# Designing a minibinder against the tail terminator

The target is the tail terminator from Gammaproteobacteria.

Target sequence: MNILSEARKALIARLEMITVANGYRTDAGTNVRSGWLNEVLASSKTALPLIVVSKAKGLDPEPGAGVIKTFCGFNIIGAVQAGVDDYEDALDDLELDILRCVGPVIGAHIRWAPPGVCGLSLGPAEQFPPGAGEPAASVLVPVYLHAVVRTET

Starting binder sequence: SRFLQMEGEEMRKEAKENGLSDQEKEDKAQYFTFVIKDHLPDYKFTPEELEEARKEFLDIVRQ

Here is the predicted structure of the unmutated complex.
Amino acid sequence: MNILSEARKALIARLEMITVANGYRTDAGTNVRSGWLNEVLASSKTALPLIVVSKAKGLDPEPGAGVIKTFCGFNIIGAVQAGVDDYEDALDDLELDILRCVGPVIGAHIRWAPPGVCGLSLGPAEQFPPGAGEPAASVLVPVYLHAVVRTET
Amino acid sequence: SRFLQMEGEEMRKEAKENGLSDQEKEDKAQYFTFVIKDHLPDYKFTPEELEEARKEFLDIVRQ
């Protein structure tokens, strides 16, 4: 199994920990999907809140001595029901849960990821209000999983 | 340094808990050379200093 598949599965499994029983603000971890937000929302079986993990563009590799540091990109997209009284608070809670769940720990270690993932960094979170007639408001949290690749063998 | 020692000891624990291969330990040590540069952003590391840090970190991880 390749590191990208393992990383995607590990990220999904980590996000599934987002439950009130585990001390989070939301239960969004009961509904974690892979794919594209609009296609997931079009399903008649989709419940909110929802988390979708999408593969995203990474960052430019960082050069080192005989090695490069690579940045594999994913978008973590949290969605909450639009049209409820105060979706802004619900979306803020979901954003905070995502950040708490996957936020980088100081140093090189992320214990929940496969060993080939050496570290993690986040991009800026961005919230999107629902458009006209859309069922959900969403928050997008970019994540970059770090690996090293030897350039001289 | 104290930073290198602390990070190496944490990775040693992870290496034992997760059963890291020799290659995976080497990869973590290579990654550490980026970590230490980020820890001391105003210090200009020579390639020789980074290689020494890598070796020292790896020695700790292998204990």
């Amino acid at each position: 199994m390749n590191i990208l598949s393992e990383a995607r599965k590990a990220l999904i499994a980590r996000l599934e920990m987002i439950t009130v029983a585990n001390g989070y603000r939301t239960d969004a971890g009961t509904n974690v999907r892979s794919g594209w937000l609009n296609e997931v929302l079009a399903s008649s079986k989709t419940a909110l809140p929802l988390i979708v993990v999408s593969k995203a563009k990474g960052l430019d590799p960082e050069p080192g001595a005989g090695v490069i540091k690579t940045f594999c990109g994913f978008n973590i997209i949290g969605a909450v029901q639009a049209g409820v009284d105060d979706y802004e608070d619900a979306l803020d809670d979901l954003e905070l849960d995502i950040l708490r769940c996957v936020g980088p720990v100081i140093g090189a270690h992320i214990r929940w990821a496969p060993p080939g993932v050496c570290g993690l960094s986040l991009g800026p979170a961005e919230q999107f209000p629902p458009g006209a007639g859309e069922p959900a408001a969403s928050v997008l949290v970019p994540v970059y999983l770090h690996a090293v690749v030897r350039t001289e063998t | 340094s104290r930073f290198l020692q602390m990070e190496g000891e944490e990775m040693r624990k992870e290496a034992k808990e997760n059963g890291l291969s020799d290659q995976e330990k080497e990869d973590k040590a290579q990654y550490f050379t980026f970590v230490i540069k980020d820890h001391l952003p105003d210090y200009k590391f020579t390639p020789e200093e980074l290689e020494e840090a890598r070796k020292e970190f790896l020695d700790i991880v292998r204990q």

All structures and outcomes here are computed predictions, and none has been tested by experiment.

## Helix 2 and the target's strands and loops

Q: The starting binder is our first working design. What happens when its Tyr31, in helix 2, is changed to Val?

A: The edit is predicted to impair binding. Tyr31 lies against the target's Lys69, Cys118, Gly119, His146 and Val148, and hydrogen bonds to His146. Valine is short and has no hydroxyl, which may be why this candidate cannot be placed reliably. Tyr31 stays.

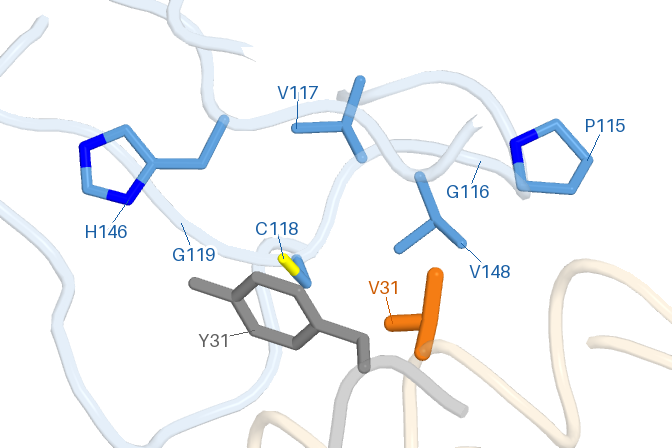
Tyr31 to Val, with the old side chain gray, the new one orange and target residues blue, including Cys118, His146 and Val148. In every panel, a dashed line is a polar contact in that particular model; some don't hold up in repeat predictions, and the text doesn't count them.

Q: One helical turn along, how does Phe34 to Met fare?

A: It is computed to be strongly unfavorable and is dropped. Phe34 contacts the target's loop residues Glu62, Pro63 and Gly64 and strand residues Val67, Ile68, Lys69 and Val148. With methionine the pose is uncertain, suggesting that a flexible hydrophobic chain cannot replace the broad, rigid ring.

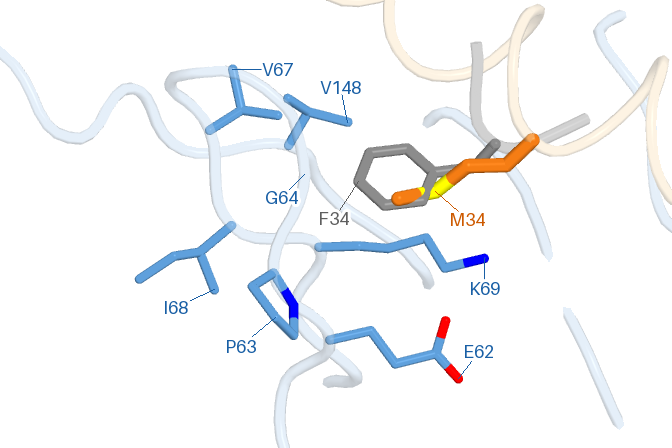
Phe34 to Met, with target residues including Pro63, Val67 and Lys69.

Q: What does Val35 to Leu do next door?

A: Predicted binding is about the same, so Val35 remains. Valine has no steady contact with the target, and the longer leucine only grazes the target's Ala108, probably burying too little surface to matter.

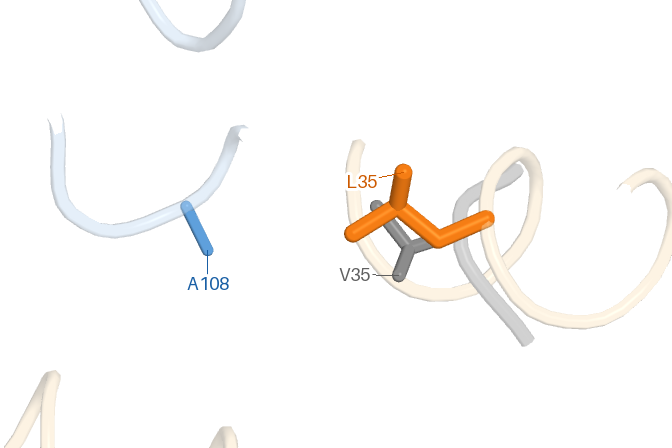
Val35 to Leu, with the target's Ala108.

Q: What is the effect of Phe34 to Arg?

A: This edit is predicted to destabilize the complex greatly, and Phe34 is retained. The ring's broad packing gives way to an unsettled pose. Arginine would bring a positive charge close to the target's Val67, Ile68 and Lys69, a cost that nearby Glu62 apparently cannot offset.

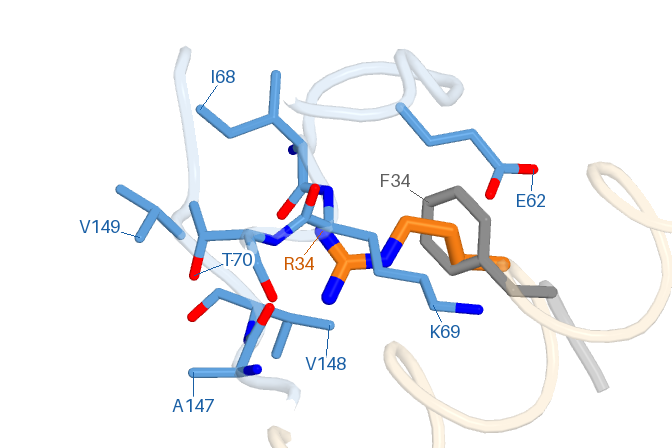
Phe34 to Arg, laid onto the earlier design's pose, with target residues including Glu62, Lys69 and Val148.

Q: Near the start of helix 2, what comes of Glu24 to Trp?

A: The edit is computed to be roughly neutral and is not kept. Glu24 rests against the target's Pro115, and tryptophan reaches both Pro115 and His109. An extra contact need not bring a gain.

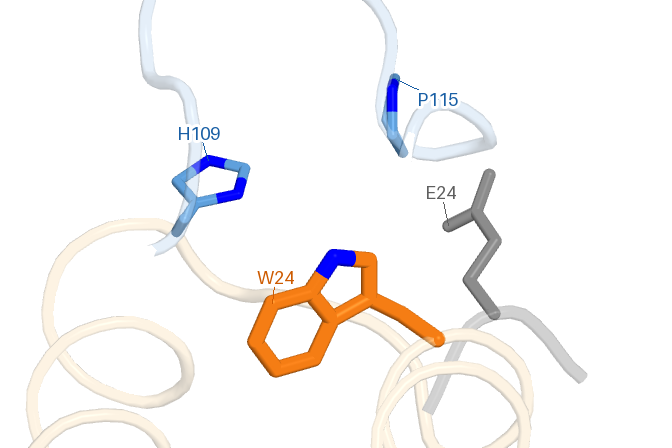
Glu24 to Trp, with the target's His109 and Pro115.

Q: How does the binder respond to Tyr31 to Ser?

A: Serine is predicted to impair binding severely, so Tyr31 stays. No dependable pose emerges. Serine has a hydroxyl, but is probably too short to reach the target's His146 or replace the ring's packing.

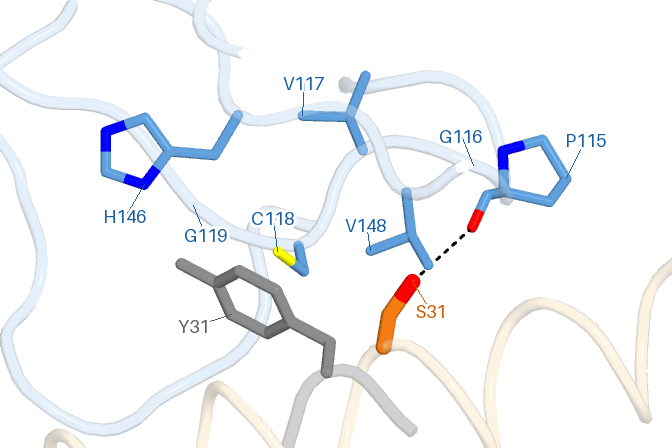
Tyr31 to Ser, with target residues including Gly119, His146 and Val148.

Q: And Tyr31 to Ile?

A: This candidate is computed to be highly unfavorable and is set aside. Its position on the target is unresolved. Isoleucine is hydrophobic, but its branched shape seems a poor substitute for a flat ring over the target's Cys118 and Gly119.

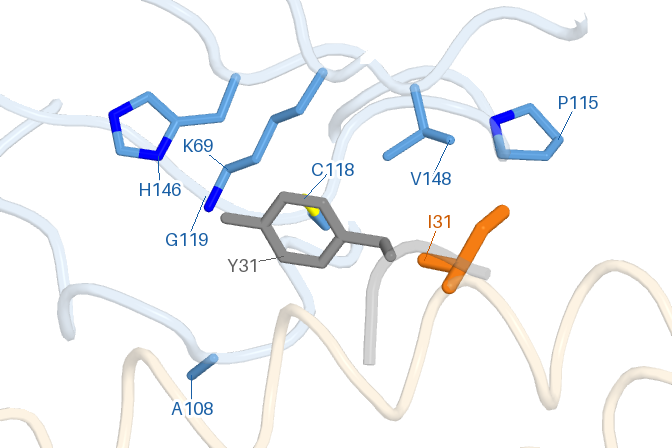
Tyr31 to Ile, with target residues including Cys118, Gly119 and His146.

Q: What follows from Phe34 to Leu?

A: Leucine is predicted to destabilize the complex sharply, and the working design keeps Phe34. The model no longer settles on a binding mode. The smaller side chain plausibly fails to span the target's surface from Pro63 to Lys69 as the ring does.

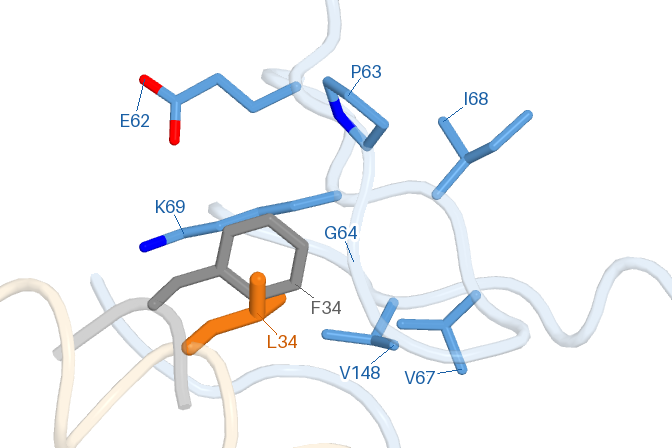
Phe34 to Leu, with target residues including Pro63, Val67 and Lys69.

## Helix 1 and the target's Ile106 to Arg111 loop

Q: In the binder's helix 1, what does Glu10 to Arg do?

A: It is predicted to improve binding, and this candidate becomes the working design. Glu10 has no lasting target contact, whereas Arg10 hydrogen bonds to the backbone of the target's Ile106. Arginine's length and hydrogen bond donors likely make that possible. The binder's Glu14 also gains a hydrogen bond to the backbone of the target's His109.

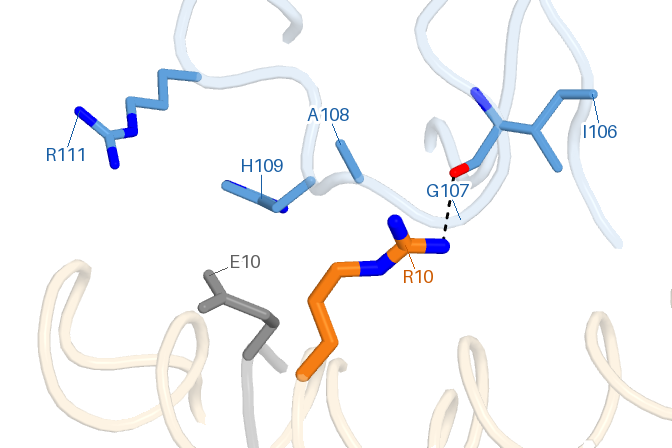
Glu10 to Arg, with target residues including Ile106, Gly107 and His109.

## Helix 2 and the binder loop before it

Q: With Arg10 in place, how does Lys37 to Ile in helix 2 turn out?

A: The edit is computed to be very unfavorable and is discarded. Lys37 only brushes the target's Pro63 and Gly64, yet the isoleucine candidate has no reliable pose. Such light contacts do not explain the loss.

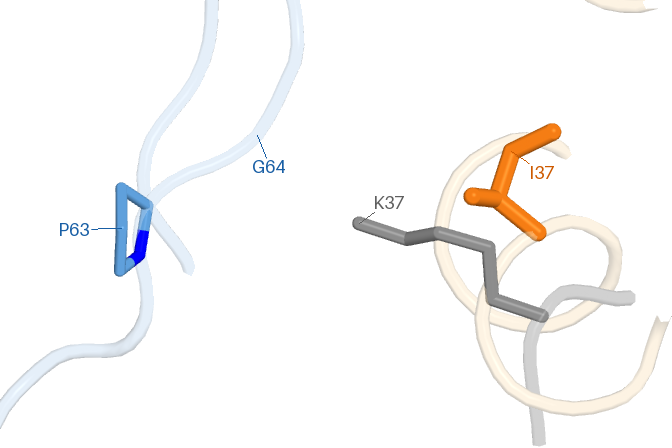
Lys37 to Ile, with the target's Pro63 and Gly64.

Q: What about Leu20 to His, in the loop between the binder's first two helices?

A: Histidine is predicted to impair binding greatly, so Leu20 remains. Leucine nestles against the target's His109, while the edited binder's placement is uncertain. A more polar ring may be a poor replacement for that nonpolar contact.

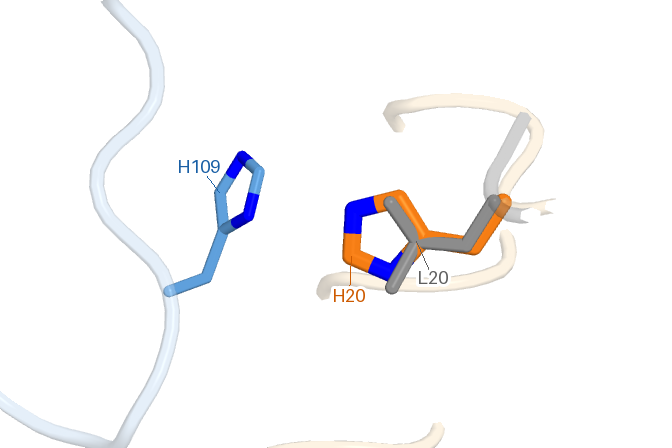
Leu20 to His, with the target's His109.

Q: Back in helix 2, what is the result of Asp38 to Ser?

A: It is predicted to destabilize the complex severely, and Asp38 stays. Aspartate sits near the target's Glu62, also negative, so removing its charge might look helpful. Yet serine leaves no well-defined complex, a result the contacts do not account for.

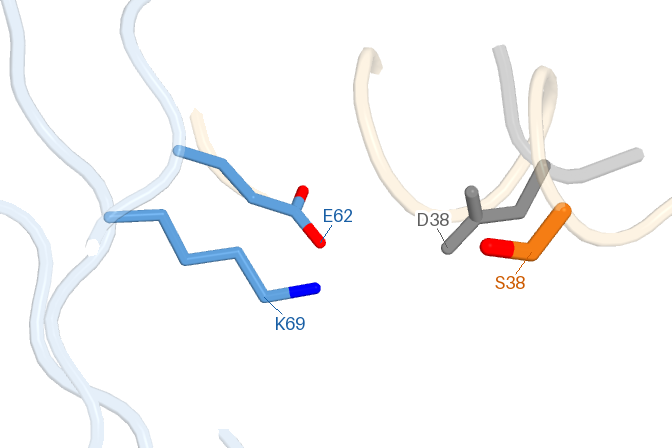
Asp38 to Ser, with the target's Glu62 and Lys69.

Q: How does Lys28 to Ser, also in helix 2, compare with the working design?

A: It is computed to be strongly unfavorable and is not carried forward. In the working design, Lys28 lies along the target's His109 and hydrogen bonds to both that residue and the backbone of Cys118. Serine is probably too short to bridge them, and the candidate finds no clear pose.

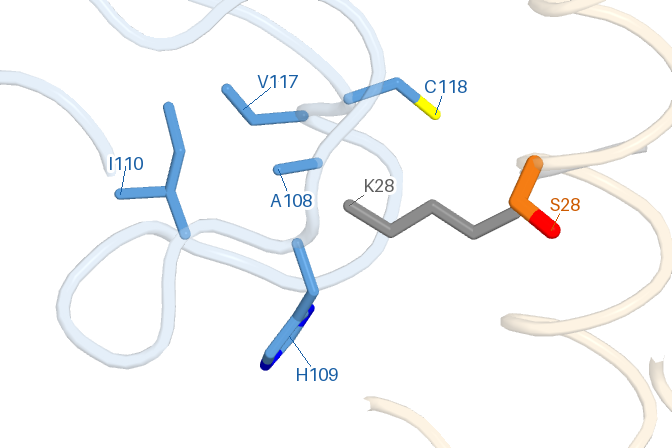
Lys28 to Ser, with target residues including His109 and Cys118.

Q: In the same helix, what happens with Gln30 to Ala?

A: Alanine is predicted to stabilize the complex and joins Arg10 in the working design. Gln30 presses against the target's Val67 and Val148, while Ala30 only skims those two and Arg150. Elsewhere, the binder's Leu50 in helix 3 gains contact with the target's Ala65, and the binder's Phe34 loses contact with Val148. A small, helix-favoring residue may let the binder settle differently while removing a polar amide from beside two valines.

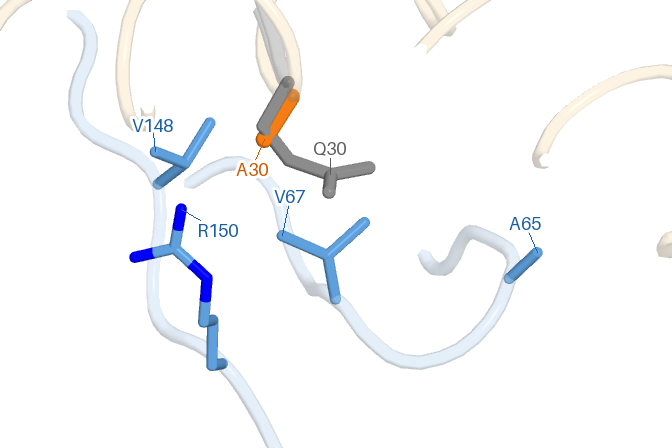
Gln30 to Ala, with the target's Ala65, Val67, Val148 and Arg150.

Q: With Ala30 beside it, how does Tyr31 to Arg fare?

A: The edit is predicted to impair binding heavily, and Tyr31 is kept. Tyrosine's packing and its hydrogen bond to the target's His146 give way to an undetermined pose. Arginine has length but no aromatic ring, and its charge may sit badly near the target's Lys69.

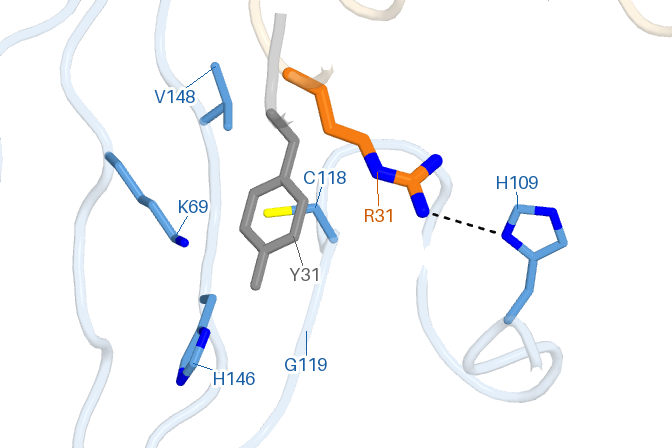
Tyr31 to Arg, with target residues including Lys69, His146 and Val148.

## The contact faces of helices 1 and 2

Q: One turn before Arg10 in helix 1, what does Glu7 to Arg bring?

A: It is computed to be favorable and enters the working design. Glu7 hardly reaches the target's Gly107, but Arg7 packs against it, and the binder's Arg10 gains contact with the target's Ala108. Glycine leaves its backbone accessible, which may suit a long side chain lying across the loop.

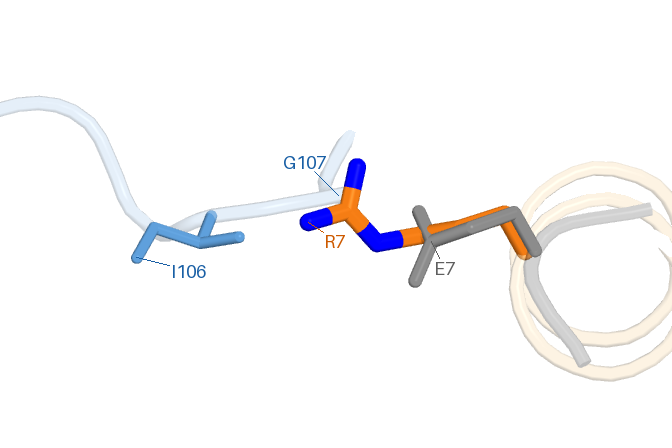
Glu7 to Arg, with the target's Ile106 and Gly107.

Q: What does Tyr31 to Val do in a binder that now carries Arg7, Arg10 and Ala30?

A: Here it is predicted to destabilize the complex greatly, and it is rejected. Tyr31 still has its original contacts, including the hydrogen bond to the target's His146, and valine again yields no trustworthy placement. The gains elsewhere apparently cannot make up for losing the tyrosine.

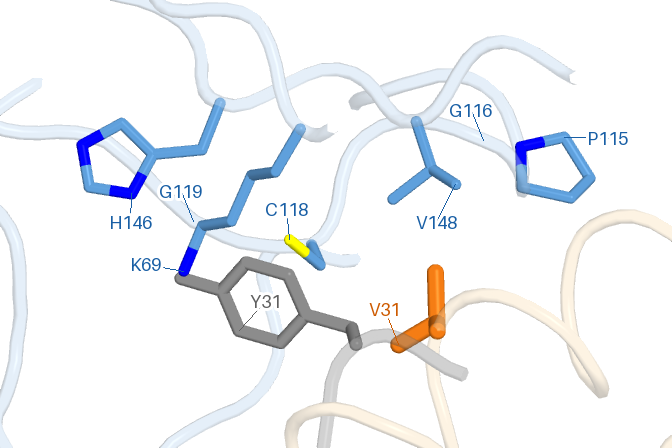
Tyr31 to Val, with target residues including Lys69, Cys118 and His146.

## The whole interface

The best candidate combines Glu7 to Arg, Glu10 to Arg and Gln30 to Ala. Together these edits are predicted to improve binding greatly over the start, and the interface is modelled with confidence.

Final binder sequence: SRFLQMRGERMRKEAKENGLSDQEKEDKAAYFTFVIKDHLPDYKFTPEELEEARKEFLDIVRQ

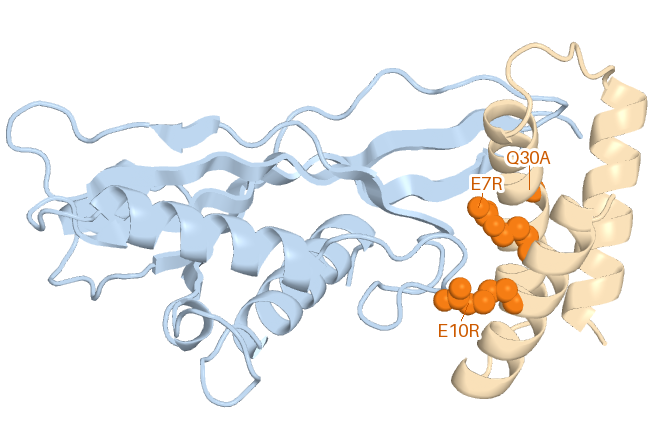
The final complex, with the target pale blue, the binder pale orange and the side chains that differ from the start as orange spheres.

The predictions favor two aromatic anchors on the binder's helix 2. Tyr31 covers the target's strands around Cys118 and hydrogen bonds to His146, while Phe34 spans the target's Glu62 to Lys69 segment. Every replacement tried at either position, all of them nonaromatic, is computed to be unfavorable. Beside the anchors, position 30 does better with small alanine than with glutamine.

Along the target's Ile106 to His109 stretch, the predictions favor arginine over glutamate at binder positions 7 and 10, with nonpolar Leu20 and long, hydrogen-bonding Lys28 against the target's His109. They argue against histidine at binder position 20, serine at 28 or 38, and isoleucine at 37, even though Lys37 and Asp38 look dispensable from their contacts. Added bulk, as tryptophan at 24 or leucine at 35, brings no predicted benefit.